Substitutions in a minibinder directed at a GCN5 family acetyltransferase

A helical surface that mixes alanine and valine with charged side chains poses a double chemical problem: a partner must cover low, nonpolar patches while accommodating the flexible polar groups beside them. The GCN5 family acetyltransferase from Actinomycetota considered here, possibly a single domain of the protein, offered such a site to a 74-residue minibinder. All structures and outcomes below were predicted by a structural model and, although plausible, have not been verified by experiment.

Target sequence: MSDPLTDLGEILASLDVTVRPDPYVFAVVDAGSPVVGDAHAVIVEDEGVTVVVTATRARDHVVADVPAFAWLALTVHSSLEATGLTAVVSAALADAGISCNVLAGYHHDHLLVPWAERHRAVAVLRALRPPA

Starting binder sequence: MIRVLKTKTVELGDYIIVLVELNDGRSALTIFPKDDDDDDDDDYFYTYYDGDGKPSVDNSDEEAKELAKEFLSQ

Backbone model:
Amino acid sequence: MSDPLTDLGEILASLDVTVRPDPYVFAVVDAGSPVVGDAHAVIVEDEGVTVVVTATRARDHVVADVPAFAWLALTVHSSLEATGLTAVVSAALADAGISCNVLAGYHHDHLLVPWAERHRAVAVLRALRPPA
Amino acid sequence: MIRVLKTKTVELGDYIIVLVELNDGRSALTIFPKDDDDDDDDDYFYTYYDGDGKPSVDNSDEEAKELAKEFLSQ
């Protein structure tokens, strides 16, 4: 197991992405909501608790259609102190007209992109890897 | 800074082909299965870089399909 990478050049050289199979949605719930324990991401805000949950779980708790997202994980282990990765990735997706919602995990960065754009998003991200 | 200039999406049977053109002269081709059943170990995407502009978003759809077929047959 190598240590997390901090150097942008090394990070981009190893850049790859996995896509989770289920679509996800963002929702806001009360802290006591049963869905909080099953959420794949939780952010506590003054307005309530933001959760990122599978679309199936969201249907149990949401009365209206909401946009669905694909959950991409950058497989490289990047340091929380690394600089430049989010900027490069976000700029490339924006150039392609793809909305990008970034969540920093301890081990990996995660991206939520519109479900319909998931193939283009993956193609864009992989294209950032330097040639061999 | 590497930036994306253009993308193009083309369908080939049960596959989706995405071409990406970058500002450093590279381009890439990636192939995805249309059926997103989720037998995850089998996500098929291939990235192909060509510094002379192939593959390119300027390739015709037919040229992009032929490049993808060649790659898939390997």
């Amino acid at each position: 197991m190598s240590d997390p990478l901090t150097d942008l050049g090394e990070i981009l050289a190893s850049l790859d992405v996995t896509v989770r199979p289920d679509p996800y949605v963002f929702a806001v719930v009360d802290a006591g909501s049963p869905v909080v324990g099953d959420a794949h991401a939780v952010i506590v805000e003054d307005e309530g608790v933001t959760v990122v949950v599978t679309a199936t779980r969201a249907r149990d708790h949401v009365v209206a259609d909401v946009p669905a997202f694909a959950w991409l994980a950058l497989t490289v282990h990047s340091s929380l102190e690394a600089t430049g990765l989010t900027a490069v990735v976000s700029a490339a997706l924006a150039d392609a007209g793809i909305s990008c919602n970034v969540l920093a995990g301890y081990h990996h960065d995660h991206l939520l992109v519109p479900w319909a754009e998931r193939h283009r998003a993956v193609a864009v991200l992989r294209a950032l890897r330097p040639p061999a | 800074m590497i930036r994306v200039l253009k993308t193009k999406t083309v369908e080939l049977g049960d596959y989706i082909i995405v071409l990406v053109e970058l500002n450093d002269g590279r381009s890439a081709l990636t192939i995805f299965p249309k059926d997103d059943d989720d037998d995850d170990d089998d996500d098929y995407f291939y990235t192909y870089y060509d510094g002379d502009g192939k593959p390119s978003v300027d390739n015709s759809d037919e040229e992009a399909k032929e490049l993808a077929k060649e790659f898939l047959s390997q």

In the starting model, the binder's strands lay against the target helix running from R118 to L128, and its N-terminal loop met a second target helix around A91, A92 and D95. Each design was built on, and compared with, the template, meaning the best design up to that point.

The first design changed V to Y at position 20, in the binder's second strand, where valine rested on target A123, V124 and A127. The predicted consequence was greatly weakened binding. No reliable placement of the binder emerged, probably because a large aromatic ring could not fit where valine had met the helix. The substitution was discarded.

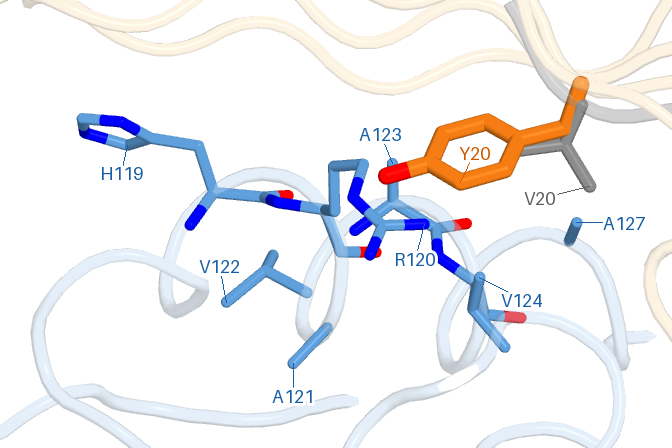
V to Y at position 20, overlaid on the template's pose beside target H119 to V124 and A127, with the old side chain gray, the new one orange and target residues blue. Each close-up shows one of several predicted models, with close polar atoms joined by dashes; the discussion ignores those that don't recur across predictions.

The next design combined R to V at position 26 with D to E at position 36. Binder R26, in the third strand, had hydrogen-bonded to the backbone of target A127 and R129 and leaned on P131, while loop residue D36 had formed a salt bridge with target R118. Computed affinity roughly matched that of the template, which was retained. V26 only grazed P131, and E36 had no lasting partner. Binder A28 now met target A127, and binder Y48 hydrogen-bonded to the backbone of target R126 and R129, perhaps offsetting the losses.

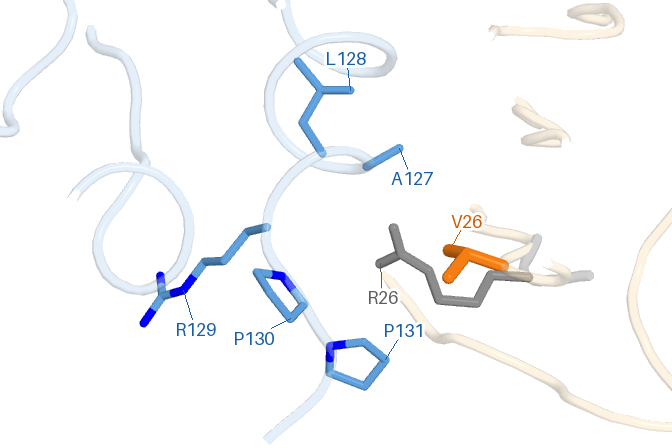
R to V at position 26, with target A127 to P131.

Another pair comprised R to S at position 3 and F to Y at position 32. Binder R3 had lain against target A91 and D95, forming a salt bridge with the latter, and F32, in the third strand, had covered target H119, V122 and A123. Benchmarked against the template, this design ranked far lower for predicted binding and was dropped. S3 scarcely reached D95, and binder V4 no longer rested on it. Y32 kept H119 and V122 and hydrogen-bonded to the backbone of A123. The lost charge pair was a plausible cost, but the two effects could not be separated.

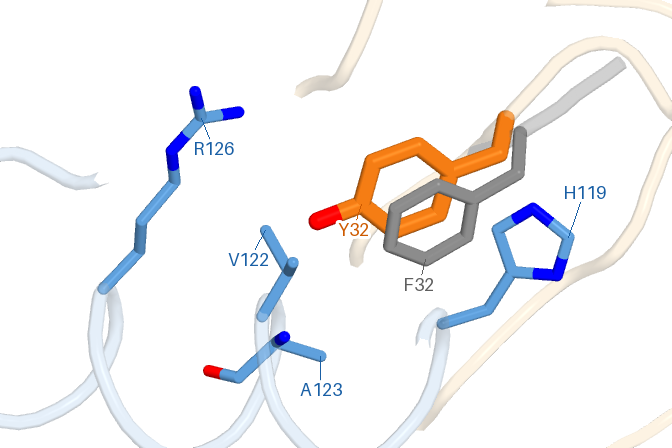
F to Y at position 32, with target H119, V122, A123 and R126.

R to T at position 26 replaced only the arginine that reached target A127, R129 and P131. Judged against the template, it conferred essentially no change in modelled binding and was not adopted. T26 made no persistent contact, but binder A28 met target A127 and binder Y48 hydrogen-bonded to the backbone of target A127 and R129. Neighbouring residues could apparently substitute for the arginine.

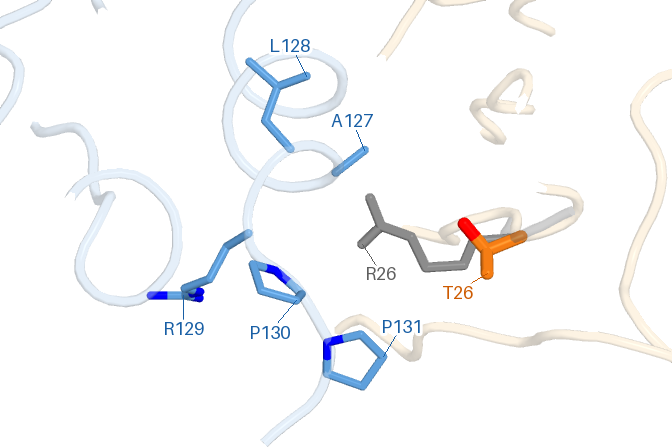
R to T at position 26, with target A127 to P131.

F to Y at position 32 was then tested alone, adding a hydroxyl to the ring that covered target H119, V122 and A123. Engagement with the target was predicted to fade, and phenylalanine was kept. Y32 retained only H119, although binder I2 gained contact with target L128. The larger, more polar side chain seemed poorly suited to the nonpolar surface of V122 and A123.

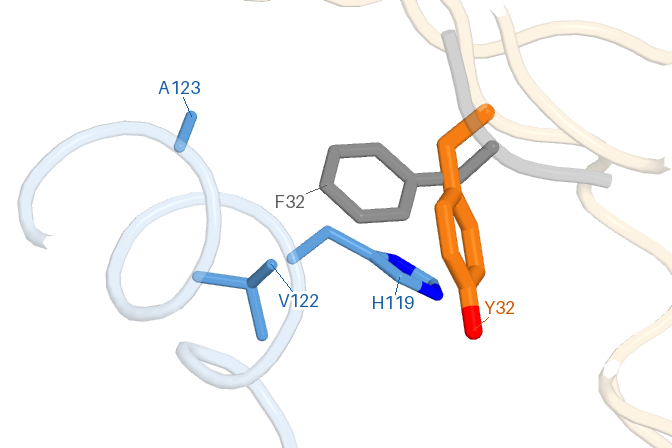
F to Y at position 32, with target H119, V122 and A123.

I to N at position 2 altered a loop residue that just brushed target L128. The expected consequence was preserved binding, and the template stood. N2 brushed L128 in the same way, suggesting that this contact was too marginal for polarity to matter.

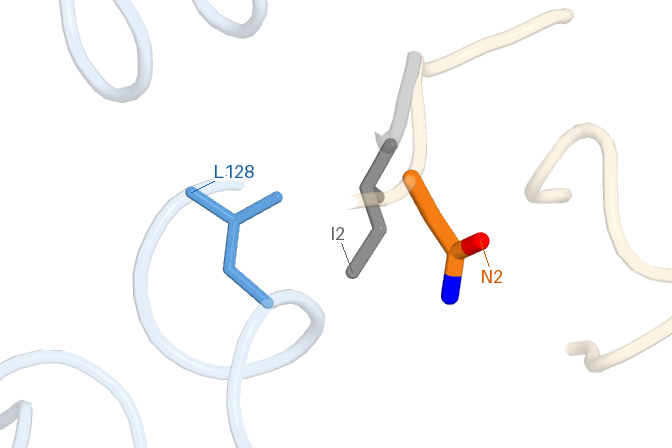
I to N at position 2, with target L128.

V to K at position 18 was paired with T to E at position 47. Binder V18, in the second strand, had sat on target R120 and A123, whereas T47, in the fourth, had no regular target contact. Predicted affinity decreased sharply, and neither substitution was kept. The model found no dependable binding arrangement. Lysine beside R120 may have introduced both crowding and repulsion, although a contribution from E47 could not be excluded.

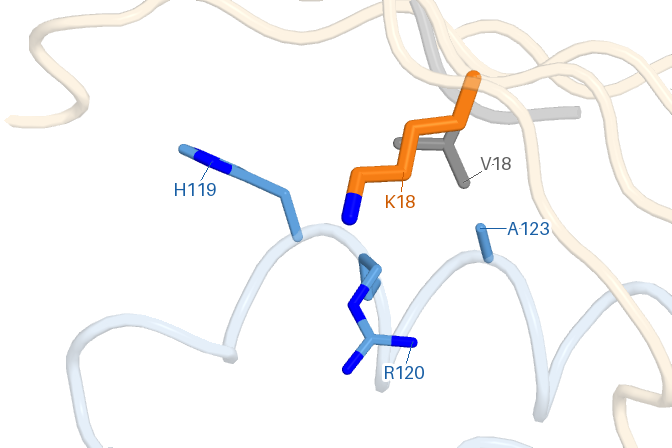
V to K at position 18, overlaid on the template's pose, with target H119, R120 and A123.

V to Q at position 18 placed an uncharged polar residue where valine met target R120 and A123. This design ranked far below the template for predicted binding and was rejected. Again the binder could not be positioned with confidence. Because glutamine is neutral, positive charge could not explain both results. A need for a compact, nonpolar side chain fitted them better.

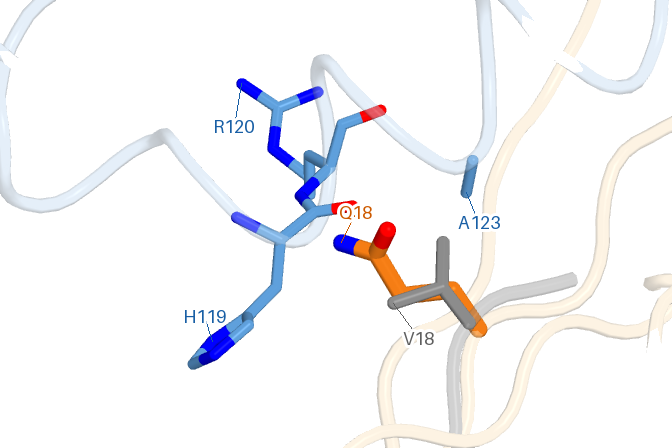
V to Q at position 18, overlaid on the template's pose, with target H119, R120 and A123.

V to N at position 4 accompanied R to E at position 26. Binder V4 had nestled against target A92 and D95, with a backbone hydrogen bond to D95, while R26 had engaged target A127, R129 and P131. Together they conferred diminished binding in the model and were set aside. The binder shifted, leaving N4 in only faint contact with D95 and E26 without a partner. Binder L5 moved onto target A92 and D95, and the salt bridge from binder R3 was lost. Since position 26 had tolerated other residues, disruption of the N-terminal loop was the likelier cause, though glutamate there was never tested alone.

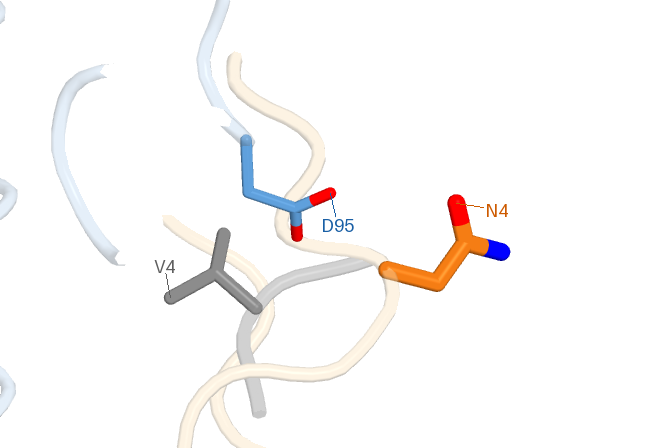
V to N at position 4, with the earlier binder overlaid on the new pose beside target D95.

A to L at position 28 enlarged a third-strand residue that had been at the edge of contact with target A127. Predicted engagement remained steady, so alanine stayed. L28 lay against target R126 and A127, and binder Y46 gained a hydrogen bond to R126. There was evidently room for leucine, but the added contacts brought no clear benefit.

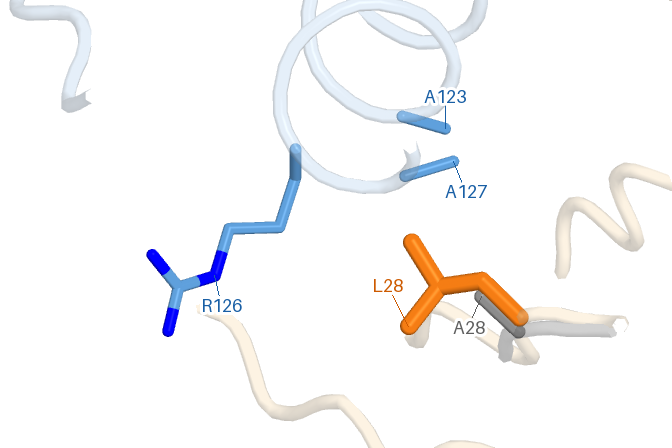
A to L at position 28, with target A123, R126 and A127.

F to L at position 32 exchanged the ring over target H119, V122 and A123 for a branched aliphatic group. The predicted consequence was strengthened binding, and this design became the template. L32 kept H119 and V122 as the binder shifted. Binder A28 and F45 settled on target A127, and binder D43 formed a salt bridge with target R126. A smaller nonpolar residue probably let the sheet seat more favorably, consistent with the penalty for tyrosine.

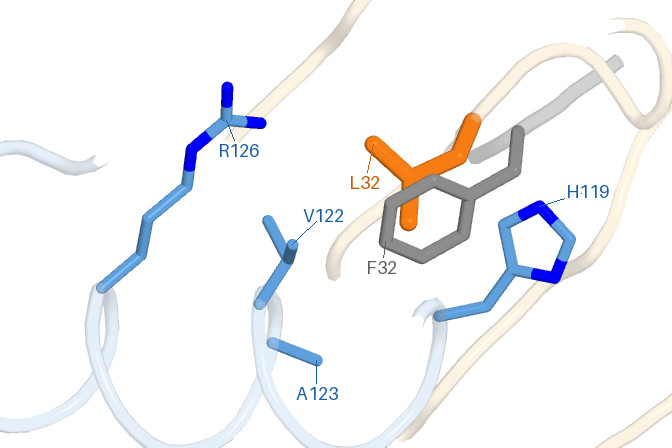
F to L at position 32, with target H119, V122, A123 and R126.

D to E at position 39 lengthened a residue in the binder's acidic loop that had no sustained target contact. Computed affinity was about equal to that of the template, which remained in place. E39 likewise found no partner, as might be expected for an exposed residue whose charge was conserved.

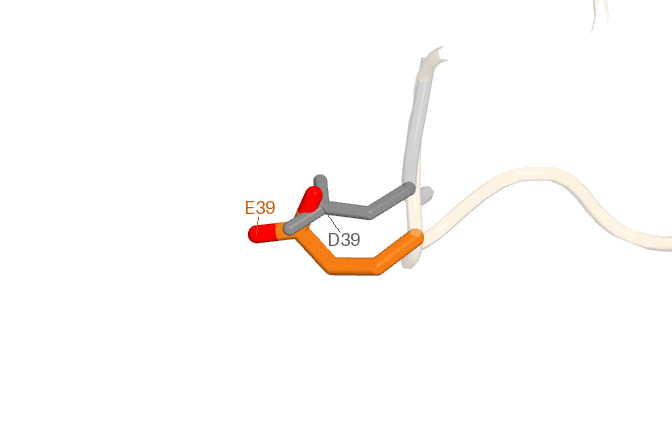
D to E at position 39, with no target residue near enough to be drawn.

A to D at position 28 altered the alanine that now rested on target A127. Benchmarked against the template, the design ranked much lower for predicted binding and was abandoned. It yielded no credible docked structure. Given the earlier tolerance of leucine, burial of a carboxylate against a nonpolar surface was a more likely problem than size.

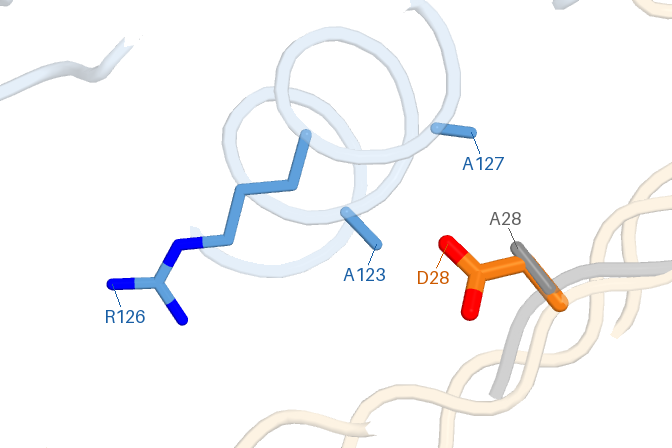
A to D at position 28, overlaid on the template's pose, with target A123, R126 and A127.

T to E at position 9 was combined with S to R at position 56. Binder T9, in the first strand, had only skimmed target R120, and loop residue S56 had no consistent contact. The pair conferred improved binding in the model, and both substitutions entered the template. E9 lay against R120, binder V18 gained contact with target H119, and R56 still had no partner. Glutamate beside arginine offered a reasonable explanation, but no salt bridge was seen and neither substitution was tested alone.

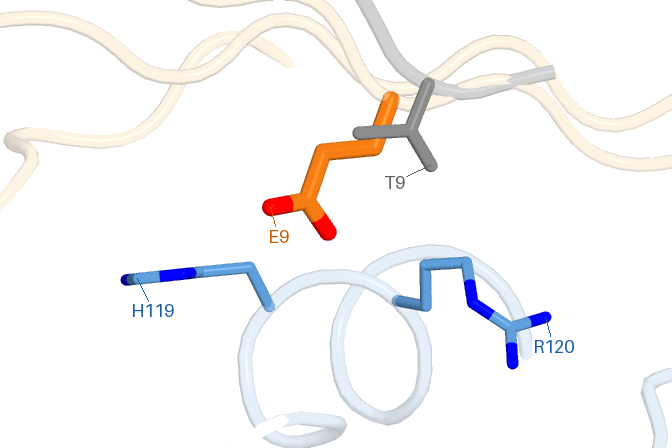
T to E at position 9, with target H119 and R120.

T to Q at position 7 came with V to I at position 20. Binder T7, in the first strand, had hydrogen-bonded to target R120, and V20 had covered target A123, V124 and A127. Engagement was predicted to fade markedly, and the template was kept. Q7 retained a hydrogen bond to R120, added one to the backbone of target A96 and lay against both, while I20 kept valine's partners. Binder V18 lost target H119, however, and binder D43 no longer rested on target R126. Extra bulk at either position may have disturbed the seating of the sheet.

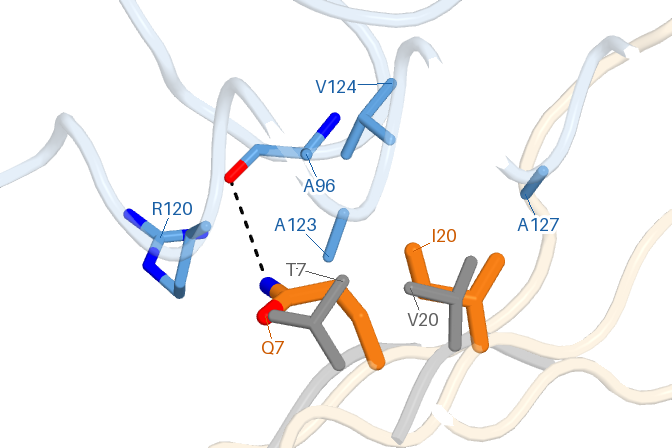
T to Q at position 7 and V to I at position 20, with target A96, R120, A123, V124 and A127.

D to P at position 37 replaced an acidic-loop residue that had no stable target contact. The expected consequence was stronger binding, and the design was adopted as the template. P37 lay against target V19 and H119, while binder D38 met target T18 and hydrogen-bonded to the backbone of V19. Binder D43 no longer rested on target R126. Proline probably restrained the loop and supplied a nonpolar surface, extending the interface to a target strand.

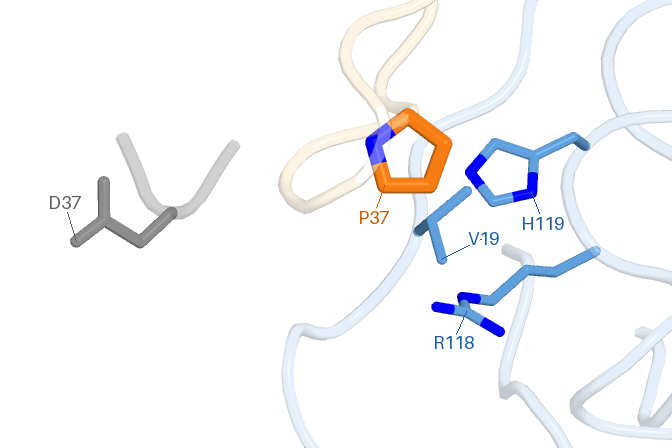
D to P at position 37, with the earlier binder overlaid on the new pose beside target V19, R118 and H119.

K to H at position 34 changed a loop residue whose backbone hydrogen-bonded to target H119. Predicted affinity decreased relative to the template, and lysine was retained. The backbone bond survived, but binder D40 came close to target D16. Repulsion between these aspartates, in a loop deprived of a positive charge, may have accounted for the decline.

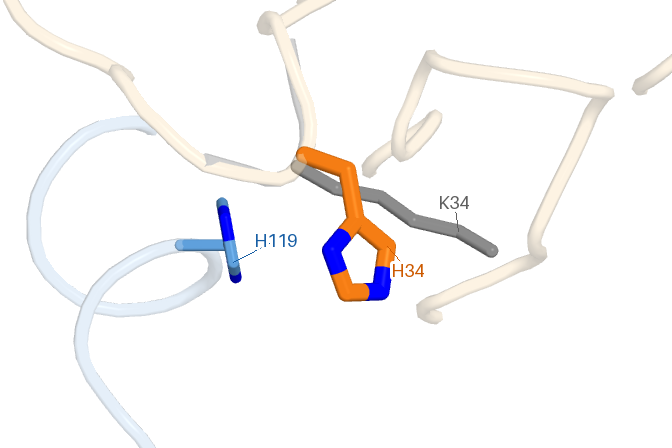
K to H at position 34, with target H119.

D to N at position 39 neutralized an aspartate that, in this template, lightly touched target R126. The design ranked lower for predicted binding and was not carried forward. N39 had no regular contact, and binder Y49 came to rest on target P131. These contacts explained little, although a weak attraction to R126 would fit the earlier tolerance of glutamate.

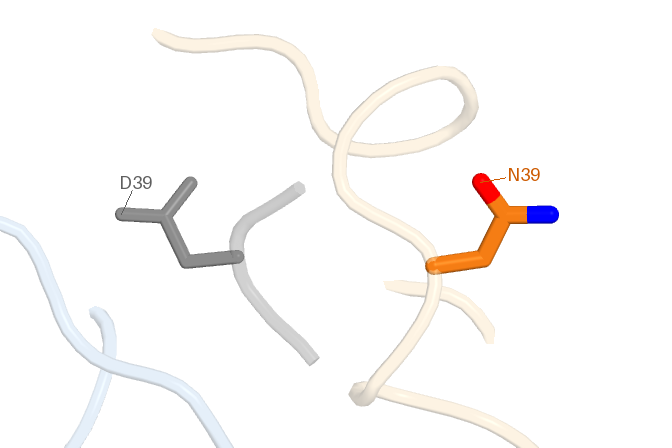
D to N at position 39, with the earlier binder overlaid on the new pose and no target residue near enough to be drawn.

T to E at position 7 replaced the threonine that hydrogen-bonded to target R120. Judged against the template, it conferred greatly diminished binding in the model and was discarded. E7 nevertheless formed a salt bridge with R120 and lay against target A96, and binder P33 gained a backbone hydrogen bond to target H119. The contacts did not explain the loss. As with glutamine, a longer side chain may have fitted poorly, or threonine may have better supported the strand.

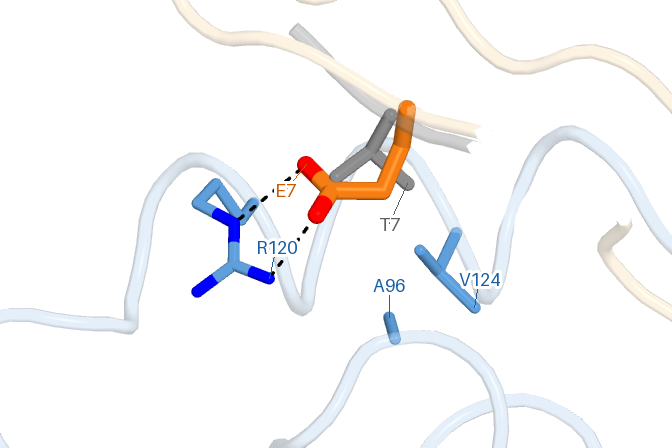
T to E at position 7, with target A96, R120 and V124.

The best design overall carried T to E at position 9, F to L at position 32, D to P at position 37 and S to R at position 56. Its predicted binding was far better than that of the starting design, and its interface was modelled with confidence.

Final binder sequence: MIRVLKTKEVELGDYIIVLVELNDGRSALTILPKDDPDDDDDDYFYTYYDGDGKPRVDNSDEEAKELAKEFLSQ

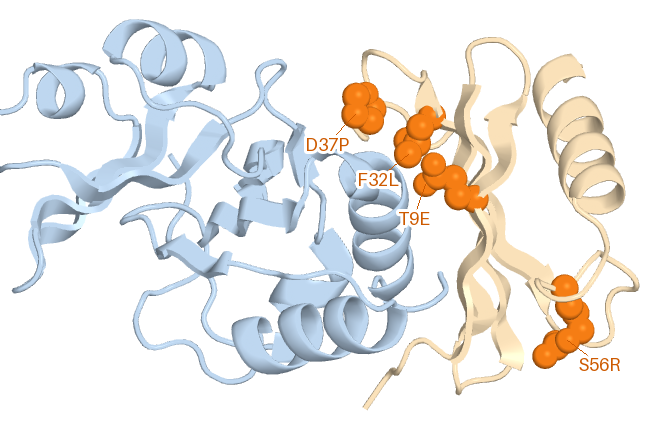
The whole final complex, with the target pale blue, the binder pale orange and side chains that differ from the start shown as orange spheres.

Overall, the predictions favored compact nonpolar side chains against the target helix from H119 to A127: valine at binder positions 18 and 20, leucine at 32, and alanine or leucine at 28. They disfavored long polar residues at 18, tyrosine at 20 or 32, and aspartate at 28. Near target R120 they favored the short threonine at binder position 7, where even a new salt bridge accompanied a loss, and glutamate at 9, whose benefit was seen only together with arginine at 56. Binder R3 and V4 appeared worth keeping against target A91, A92 and D95, whereas positions 2 and 26 were more permissive. In the binder's acidic loop, the predictions favored proline at 37 against target V19 and H119, lysine at 34 and a negative charge at 39, with acidic side chains kept away from target D16.